Scientist: A tyrosine sits on a strand at this site, with hydrophobic neighbours and an acidic loop nearby. It belongs to our target, a multi-ubiquitin domain-containing protein from Mesorhizobium.

The target sequence is: MAKEDHPKFSINIDGVHIEATSESMTGAELKQLAAKDQQYQLFLEGHGHDADRQIGDNEAVTLKNGMHFYTVPPATFG

The starting antibody Fv is: VH: QVQLVQSGAEVKKPGASVKVSCKAFGYIFTRYFMHWVRQAPGQGLEWVGWIHISFGITRYAQKFQGRVTMTRDTSISTAYMELSRLRSDDTAVYYCARMSKRTRTDLDSWGQGTMVTVSS VL: DIQMTQSPSSVSASVGDRVTIACQASQYISNNLNWYQQRPGKAPQLLIYKASTLHSGVPSRFSGSGSGTDFTLTINSLQPEDFATYYCQQFNMESSTFGGGTKLEIK

Co-folded model of the target and the binder:
């Protein structure tokens, strides 16, 4: 098990720097990595004029250095 | 350059509804959250809620849950707040305010306010 | 809900004075505190975000400090245009709370 040179991906979630060791993570895995409640909604910031993108819980994201995510709590109940 | 222009003053009777508009200029409307904040005469600021403009996701203060609806029309860069079952203590100036993207905490541009008066 | 307590509720001061306004949160909010100025008849304007960072165009006589639960806005060498009401605000994406405000009046 020689894992000493894992690729590392420097990402940001809600302003917190996180180093991920997996090239691909789902929205649920990203929220778990950031210690966020799974009921929160995850977004990936767009670059420049690109739109932000909502990330589904089961949606795999190919990670790149410099990705910025943010979370939004679930809708309030009436 | 950034400017938020709100609809004009409204006078309503108790039990009615009001819908306030907020038209955005000078920035990409769909990239920001919009907040609504009210201020009763002689009183402080009170947060009503926010809307994520692109996705239409909303969060309302518990006090307003069930009576407020926040929407937008991205084709005309306009946000809306509707408050139903009005009562006299809803009399206030209602502001729209854009949340900055730099920290997603601060309200860095405000509309001029819309006076809503509820009287019998 | 997080409650925000401002003190004093009002203060009378003269041009050139140093004024300090306090804001206290009912629970830990790190540095997630903003300050706003509201001149009579006008919409609020952002002064300071993240407790201590001046918004673009805000004069350097304004400063903010604090972390956790206790925060301070300081105005050095008060100017005539500074007579206004000041509000602190905590924000997280679940809710937002403003302090009750501090009215700064000319003596």

How do they meet?

Colleague: Every structure and binding effect here is predicted by computation, with no experimental measurement. Numbering runs sequentially along each chain rather than by an antibody scheme. That tyrosine, target Tyr70, touches heavy-chain Phe33, His52 and Arg104. Heavy-chain CDR-H2 covers target Phe43, Val72 and Pro73, CDR-H1 meets the acidic loop, and light-chain CDR-L3 reaches target Tyr40 and Pro73.

Scientist: What does the first step, heavy-chain R104I in CDR-H3, do?

Colleague: It is expected to give a much weaker binder. Arginine forms a salt bridge with target Glu45 and rests against Tyr70, while the isoleucine variant cannot be placed reliably. Losing the polar, charged tip may be the cause.

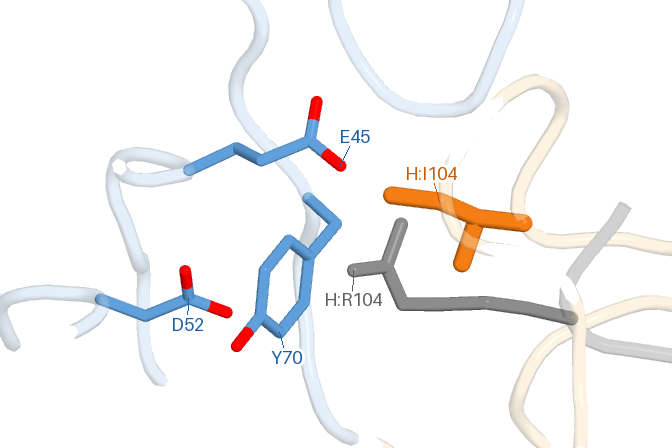
Heavy-chain R104I near target Glu45, Asp52 and Tyr70, with the old side chain gray, the new one orange and target residues blue. Only one of the repeated predictions is pictured each time, with dashes for its possible hydrogen bonds; the discussion ignores those that don't recur across predictions.

Scientist: And heavy-chain R31K, in CDR-H1?

Colleague: A stronger binder is expected, and this becomes the working design. Arginine hydrogen-bonds to the backbone of target His49 and Asp50. Lysine bonds to the backbone of Gly46 and Asp50 and adds a salt bridge with Asp52, so its compact charged tip seems to suit this loop. Heavy-chain Gln65 also loses contact with target Thr76.

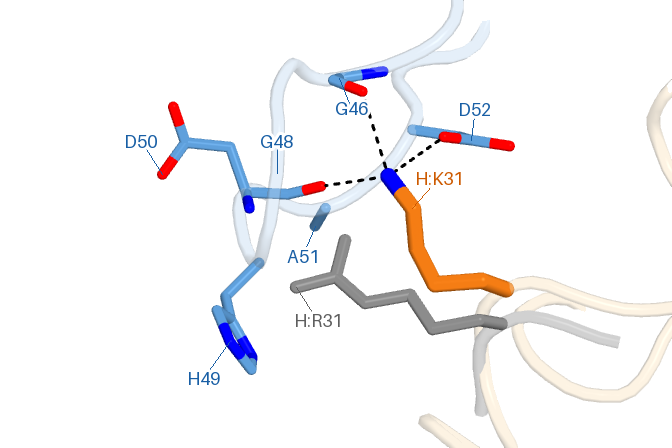
Heavy-chain R31K beside target Gly46, His49, Asp50 and Asp52.

Scientist: What about heavy-chain R104Q?

Colleague: That is expected to be a far weaker binder. Glutamine stays against target Tyr70 but gives up the salt bridge to Glu45. Heavy-chain Lys101 takes over that pairing, apparently without making up the loss.

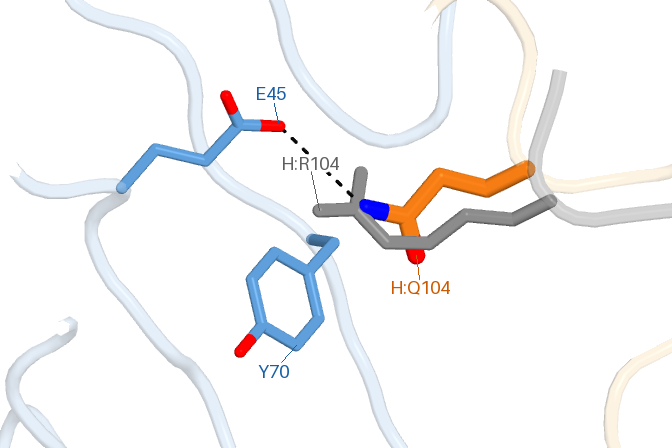
Heavy-chain R104Q with target Glu45 and Tyr70.

Scientist: How does light-chain M93V, in CDR-L3, fare?

Colleague: The prediction is a much weaker binder. Valine keeps methionine's contact with target Pro73 and adds Tyr40, so the contacts don't explain the drop.

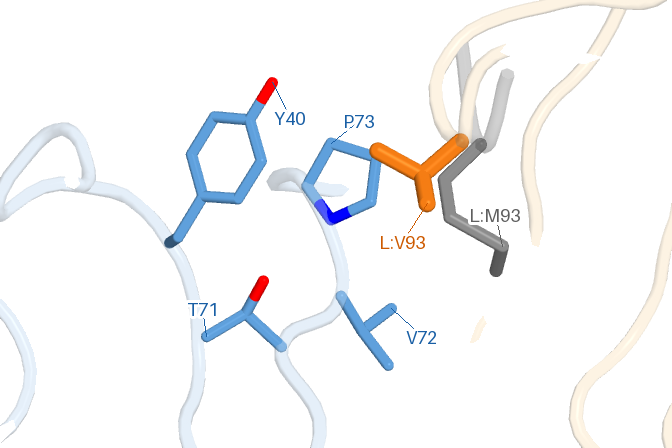
Light-chain M93V near target Tyr40 and Pro73.

Scientist: What happens with heavy-chain K31Y?

Colleague: Expect a far weaker binder. Tyrosine only grazes target Gly48 and His49, and lysine's backbone hydrogen bonds and salt bridge to Asp52 disappear. A bulky neutral ring is probably a poor match for a loop offering carbonyl and carboxylate oxygens.

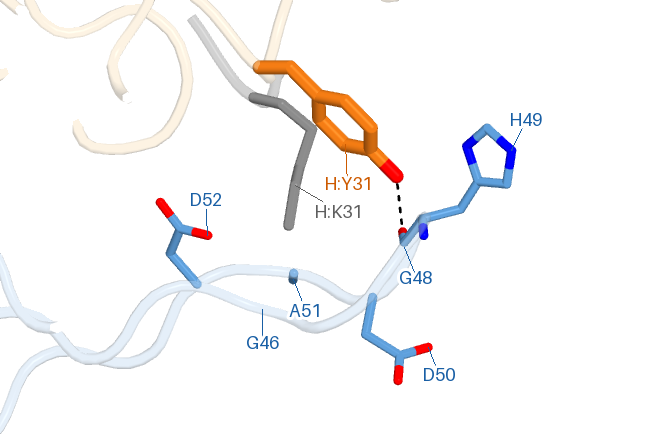
Heavy-chain K31Y beside target Gly48, His49 and Asp52.

Scientist: The next step combines heavy-chain M99L, K101A and R104Q, all in CDR-H3. What follows?

Colleague: A much weaker binder is predicted, with no dependable bound arrangement. Beforehand, heavy-chain Met99 has no lasting target contact, Lys101 brushes target Glu45, and Arg104 pairs with it. Removing both positive charges near that glutamate may be costly here, and R104Q is already damaging alone.

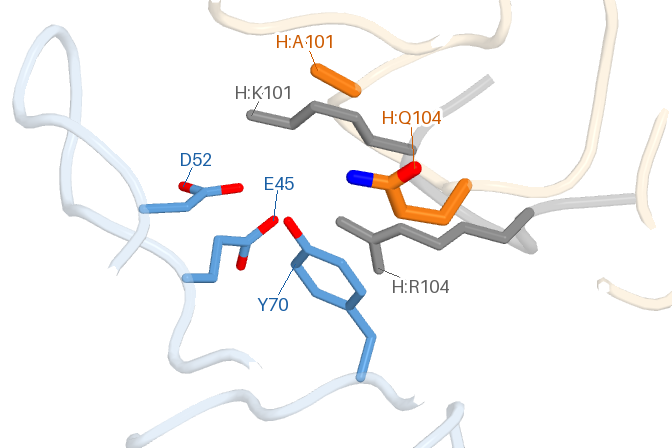
Heavy-chain R104Q and K101A with target Glu45, Asp52 and Tyr70.

Scientist: And heavy-chain H52L, in CDR-H2, with K101A and R104Q?

Colleague: This is expected to be a stronger binder, and all three mutations join the working design. Leucine trades histidine's hydrogen bond to target Tyr70 for packing against both Phe43 and Tyr70. Alanine also meets Tyr70, which heavy-chain Phe33 releases, and glutamine bonds to the backbone of target Thr71. Heavy-chain Arg102 now supplies the salt bridge to target Glu45.

Comparison with the previous step suggests that H52L helps the other two mutations settle, though it is never tested alone. A mutation that hurts by itself, like R104Q, can belong to a favorable combination.

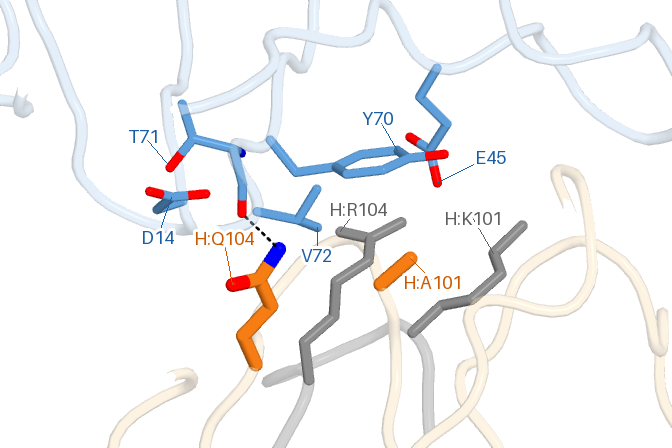
Heavy-chain R104Q and K101A among target Glu45, Tyr70 and Thr71.

Scientist: What of heavy-chain M99L and D106R with light-chain F91L, in the two CDR3 loops?

Colleague: Predicted binding is about the same, so the working design stays. None of these positions holds a steady target contact before or after. Elsewhere, heavy-chain Arg102 gains a hydrogen bond to target His68, while heavy-chain Ile57 leaves target Ala75.

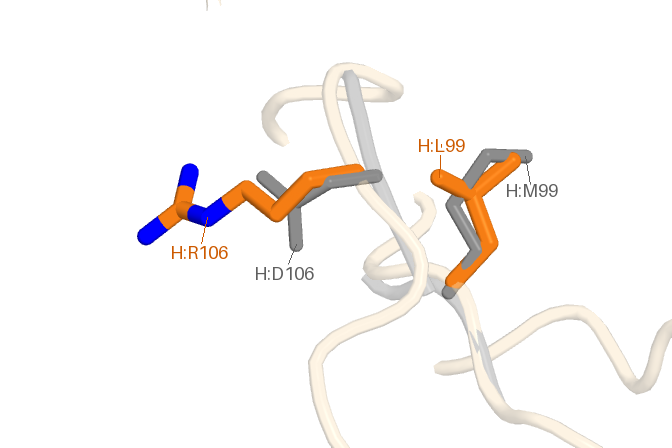
Heavy-chain M99L and D106R, with no target residue close enough to draw.

Scientist: How about heavy-chain I28S, S54K and A101I, one in each CDR?

Colleague: Together they are expected to make a weaker binder. Serine loses isoleucine's packing against target His49, and lysine, like the serine it replaces, hardly reaches Asp52. Heavy-chain Ile101 touches target Glu45 as well as Tyr70, while heavy-chain Lys31 gains a bridge to Glu45 and loses its bond to Asp50. The acidic loop may be held less well, but no single mutation can be blamed.

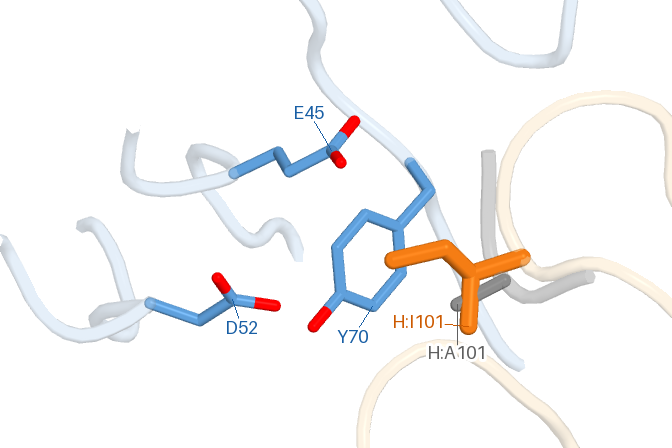
Heavy-chain A101I near target Glu45, Asp52 and Tyr70.

Scientist: What do heavy-chain F33S, L52G and S54M do?

Colleague: They yield what should be a far weaker binder in the model, with no trustworthy placement. Heavy-chain Phe33 had covered target Val72, and Leu52 had covered target Phe43 and Tyr70. Shrinking both plausibly strips away hydrophobic packing; methionine's part is unclear.

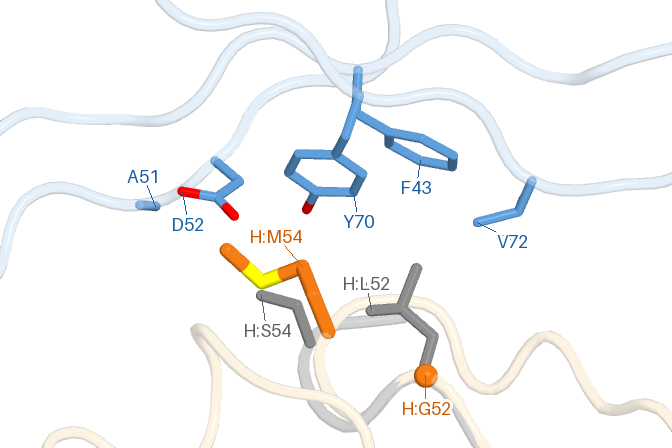
Heavy-chain L52G and S54M laid onto the earlier design's pose, near target Phe43, Asp52, Tyr70 and Val72.

Scientist: And heavy-chain I28Y and R59Y with light-chain E94K?

Colleague: An equally strong binder, roughly, is expected, and none is kept. Heavy-chain Tyr28 adds a hydrogen bond to target His49. In CDR-H2, Tyr59 still lies against target Pro73 and Thr76 but lacks arginine's bond to the Pro74 backbone. Light-chain Lys94 touches target Tyr40 without glutamate's hydrogen bond. Gains and losses may cancel.

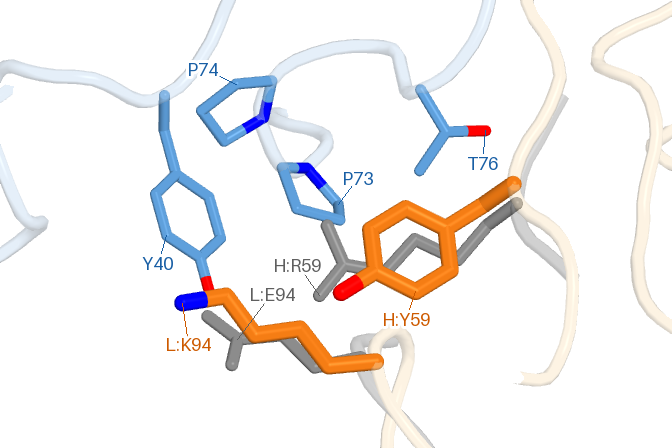
Heavy-chain R59Y and light-chain E94K with target Tyr40, Pro73, Pro74 and Thr76.

Scientist: What comes of heavy-chain S54L and F55R plus light-chain E94L?

Colleague: The expectation is a much weaker binder, whose position on the target is uncertain. Heavy-chain Phe55 had rested against target Phe43, Asp52 and Arg53, so arginine might both spoil aromatic packing and repel Arg53. The light-chain leucine also cannot hydrogen-bond to target Tyr40. These effects can't be separated.

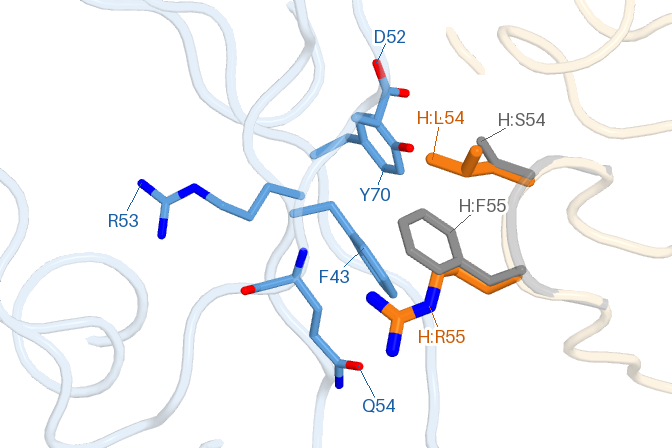
Heavy-chain F55R and S54L laid onto the earlier design's pose, beside target Phe43, Asp52 and Arg53.

Scientist: Next are heavy-chain K31H and T58H with light-chain M93V. What is the result?

Colleague: This variant is expected to be a weaker binder. Heavy-chain His31 replaces the salt bridge to target Asp52 with a hydrogen bond and keeps only the Gly48 backbone bond. In CDR-H2, His58 loses the backbone hydrogen bonds to target Thr76, while the light-chain valine still meets Pro73. The polar losses may matter, but M93V also hurt alone earlier.

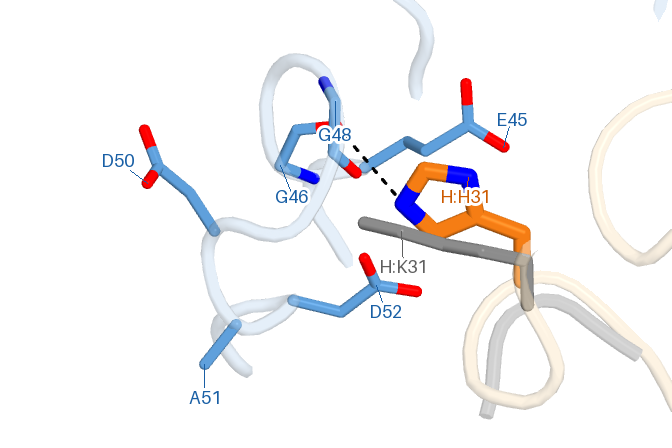
Heavy-chain K31H among target Glu45, Gly48 and Asp52.

Scientist: What about heavy-chain L52Y alone?

Colleague: A far weaker binder is expected. Tyrosine keeps leucine's contacts with target Phe43 and Tyr70, adding Val72 and a hydrogen bond to Tyr70. However, heavy-chain Phe55 and Arg59 lose their packing against target Arg53 and Pro73, respectively. The larger ring may make its contacts at its neighbours' expense.

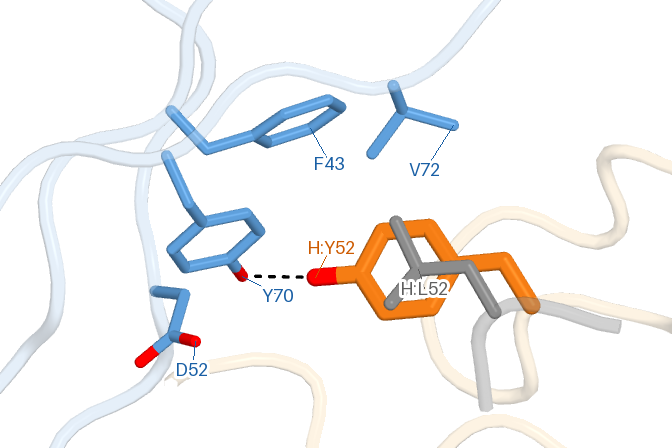
Heavy-chain L52Y with target Phe43, Tyr70 and Val72.

Scientist: And heavy-chain R59Y, M99L and D106R together?

Colleague: That combination is expected to be a stronger binder and becomes the working design. Tyrosine retains the packing against target Pro73 and Thr76 without the bond to Pro74, and the other two make no steady target contact. Aromatic rings often sit well on proline, but the contacts don't account for the gain. Each mutation appeared earlier in a neutral step, so none earns the credit alone.

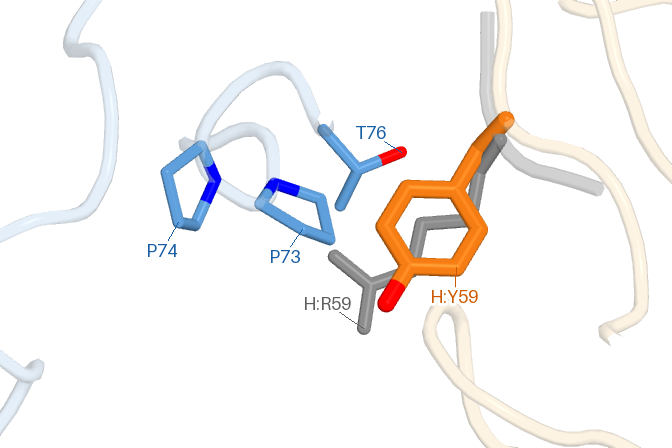
Heavy-chain R59Y beside target Pro73, Pro74 and Thr76.

Scientist: How do heavy-chain L52E and Y59F fare with light-chain M93W?

Colleague: They are predicted to give a much weaker binder, and no reliable complex emerges. Glutamate puts a charge where leucine met target Phe43 and Tyr70, which is probably unfavorable. The other mutations both alter residues lying against target Pro73 and could contribute.

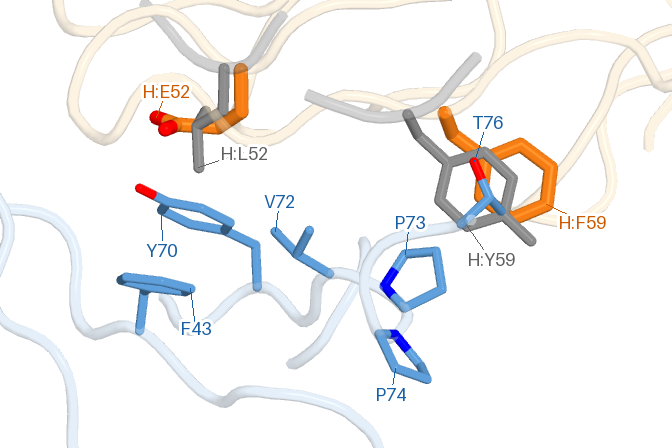
Heavy-chain Y59F and L52E near target Phe43, Tyr70, Pro73 and Thr76.

Scientist: What does the reversal, heavy-chain A101K, do?

Colleague: It is expected to leave a weaker binder. Lysine keeps alanine's contact with target Tyr70 and bridges to Asp52, but heavy-chain Lys31 loses its own bridge to Asp52 and its bond to Asp50. The two lysines seem to compete for one partner.

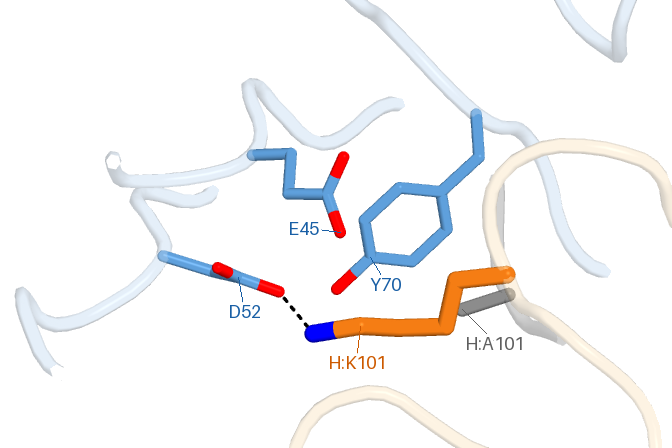
Heavy-chain A101K with target Glu45, Asp52 and Tyr70.

Scientist: And heavy-chain I28H and S54I with light-chain E94N?

Colleague: Here a far weaker binder is expected. Histidine loses the packing against target His49, isoleucine settles against Asp52, and asparagine preserves the contacts with Tyr40 and Pro73. Heavy-chain Lys31 also loses its bond to target Gly48. A disturbed hold on the acidic loop is plausible, though the cause isn't isolated.

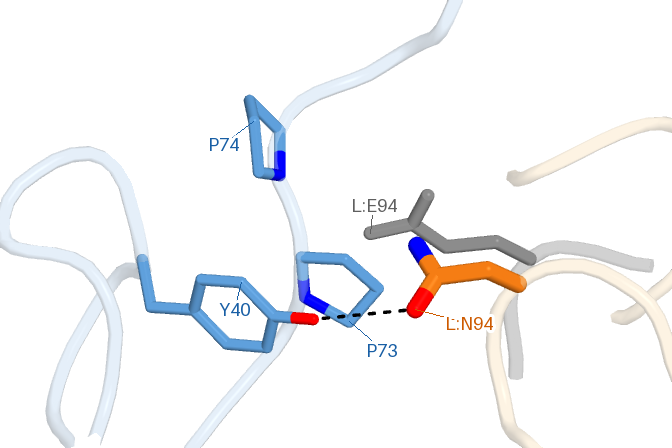
Light-chain E94N near target Tyr40, Pro73 and Pro74.

Scientist: Which design is best overall?

Colleague: The one carrying heavy-chain R31K, H52L, R59Y, M99L, K101A, R104Q and D106R, with the light chain unchanged. It is expected to be a much stronger binder than the start, and its interface is modelled with confidence.

Its sequence is: VH: QVQLVQSGAEVKKPGASVKVSCKAFGYIFTKYFMHWVRQAPGQGLEWVGWILISFGITYYAQKFQGRVTMTRDTSISTAYMELSRLRSDDTAVYYCARLSARTQTRLDSWGQGTMVTVSS VL: DIQMTQSPSSVSASVGDRVTIACQASQYISNNLNWYQQRPGKAPQLLIYKASTLHSGVPSRFSGSGSGTDFTLTINSLQPEDFATYYCQQFNMESSTFGGGTKLEIK

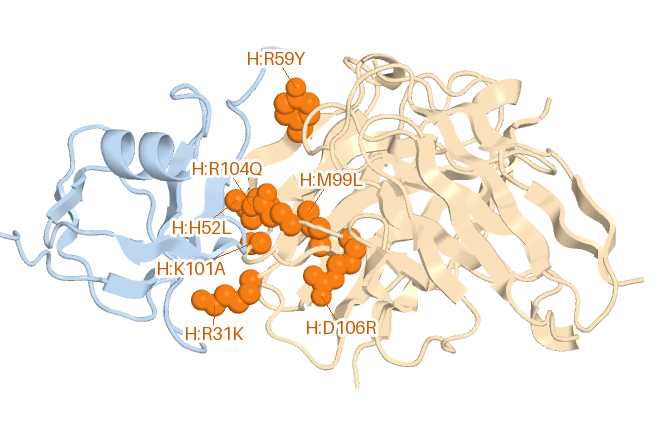
The whole final complex, with the target pale blue, the binder pale orange and side chains that differ from the start as orange spheres.

Scientist: So what does this target want from a binder?

Colleague: The predictions favor well-fitted hydrophobic cover over target Phe43, Tyr70, Val72 and Pro73. It comes from heavy-chain aromatics at 33, 50, 55 and 59, aliphatic Leu52 and Ile57, small Ala101, and light-chain Met93.

Around that patch, they favor precisely placed polar groups: heavy-chain Lys31 for target Asp52 and the nearby backbone, heavy-chain Arg102 for target Glu45, and heavy-chain Gln104 for the target Thr71 backbone, the last only in combination with other mutations. At the edges, heavy-chain Ile28 meets target His49 and light-chain Glu94 bonds to target Tyr40.

They argue against tyrosine at heavy-chain 31 or 52, a competing lysine at heavy-chain 101, and valine at light-chain 93. Less directly, the combined steps warn against shrinking or charging the hydrophobic cover, or leaving target Glu45 without a positive partner.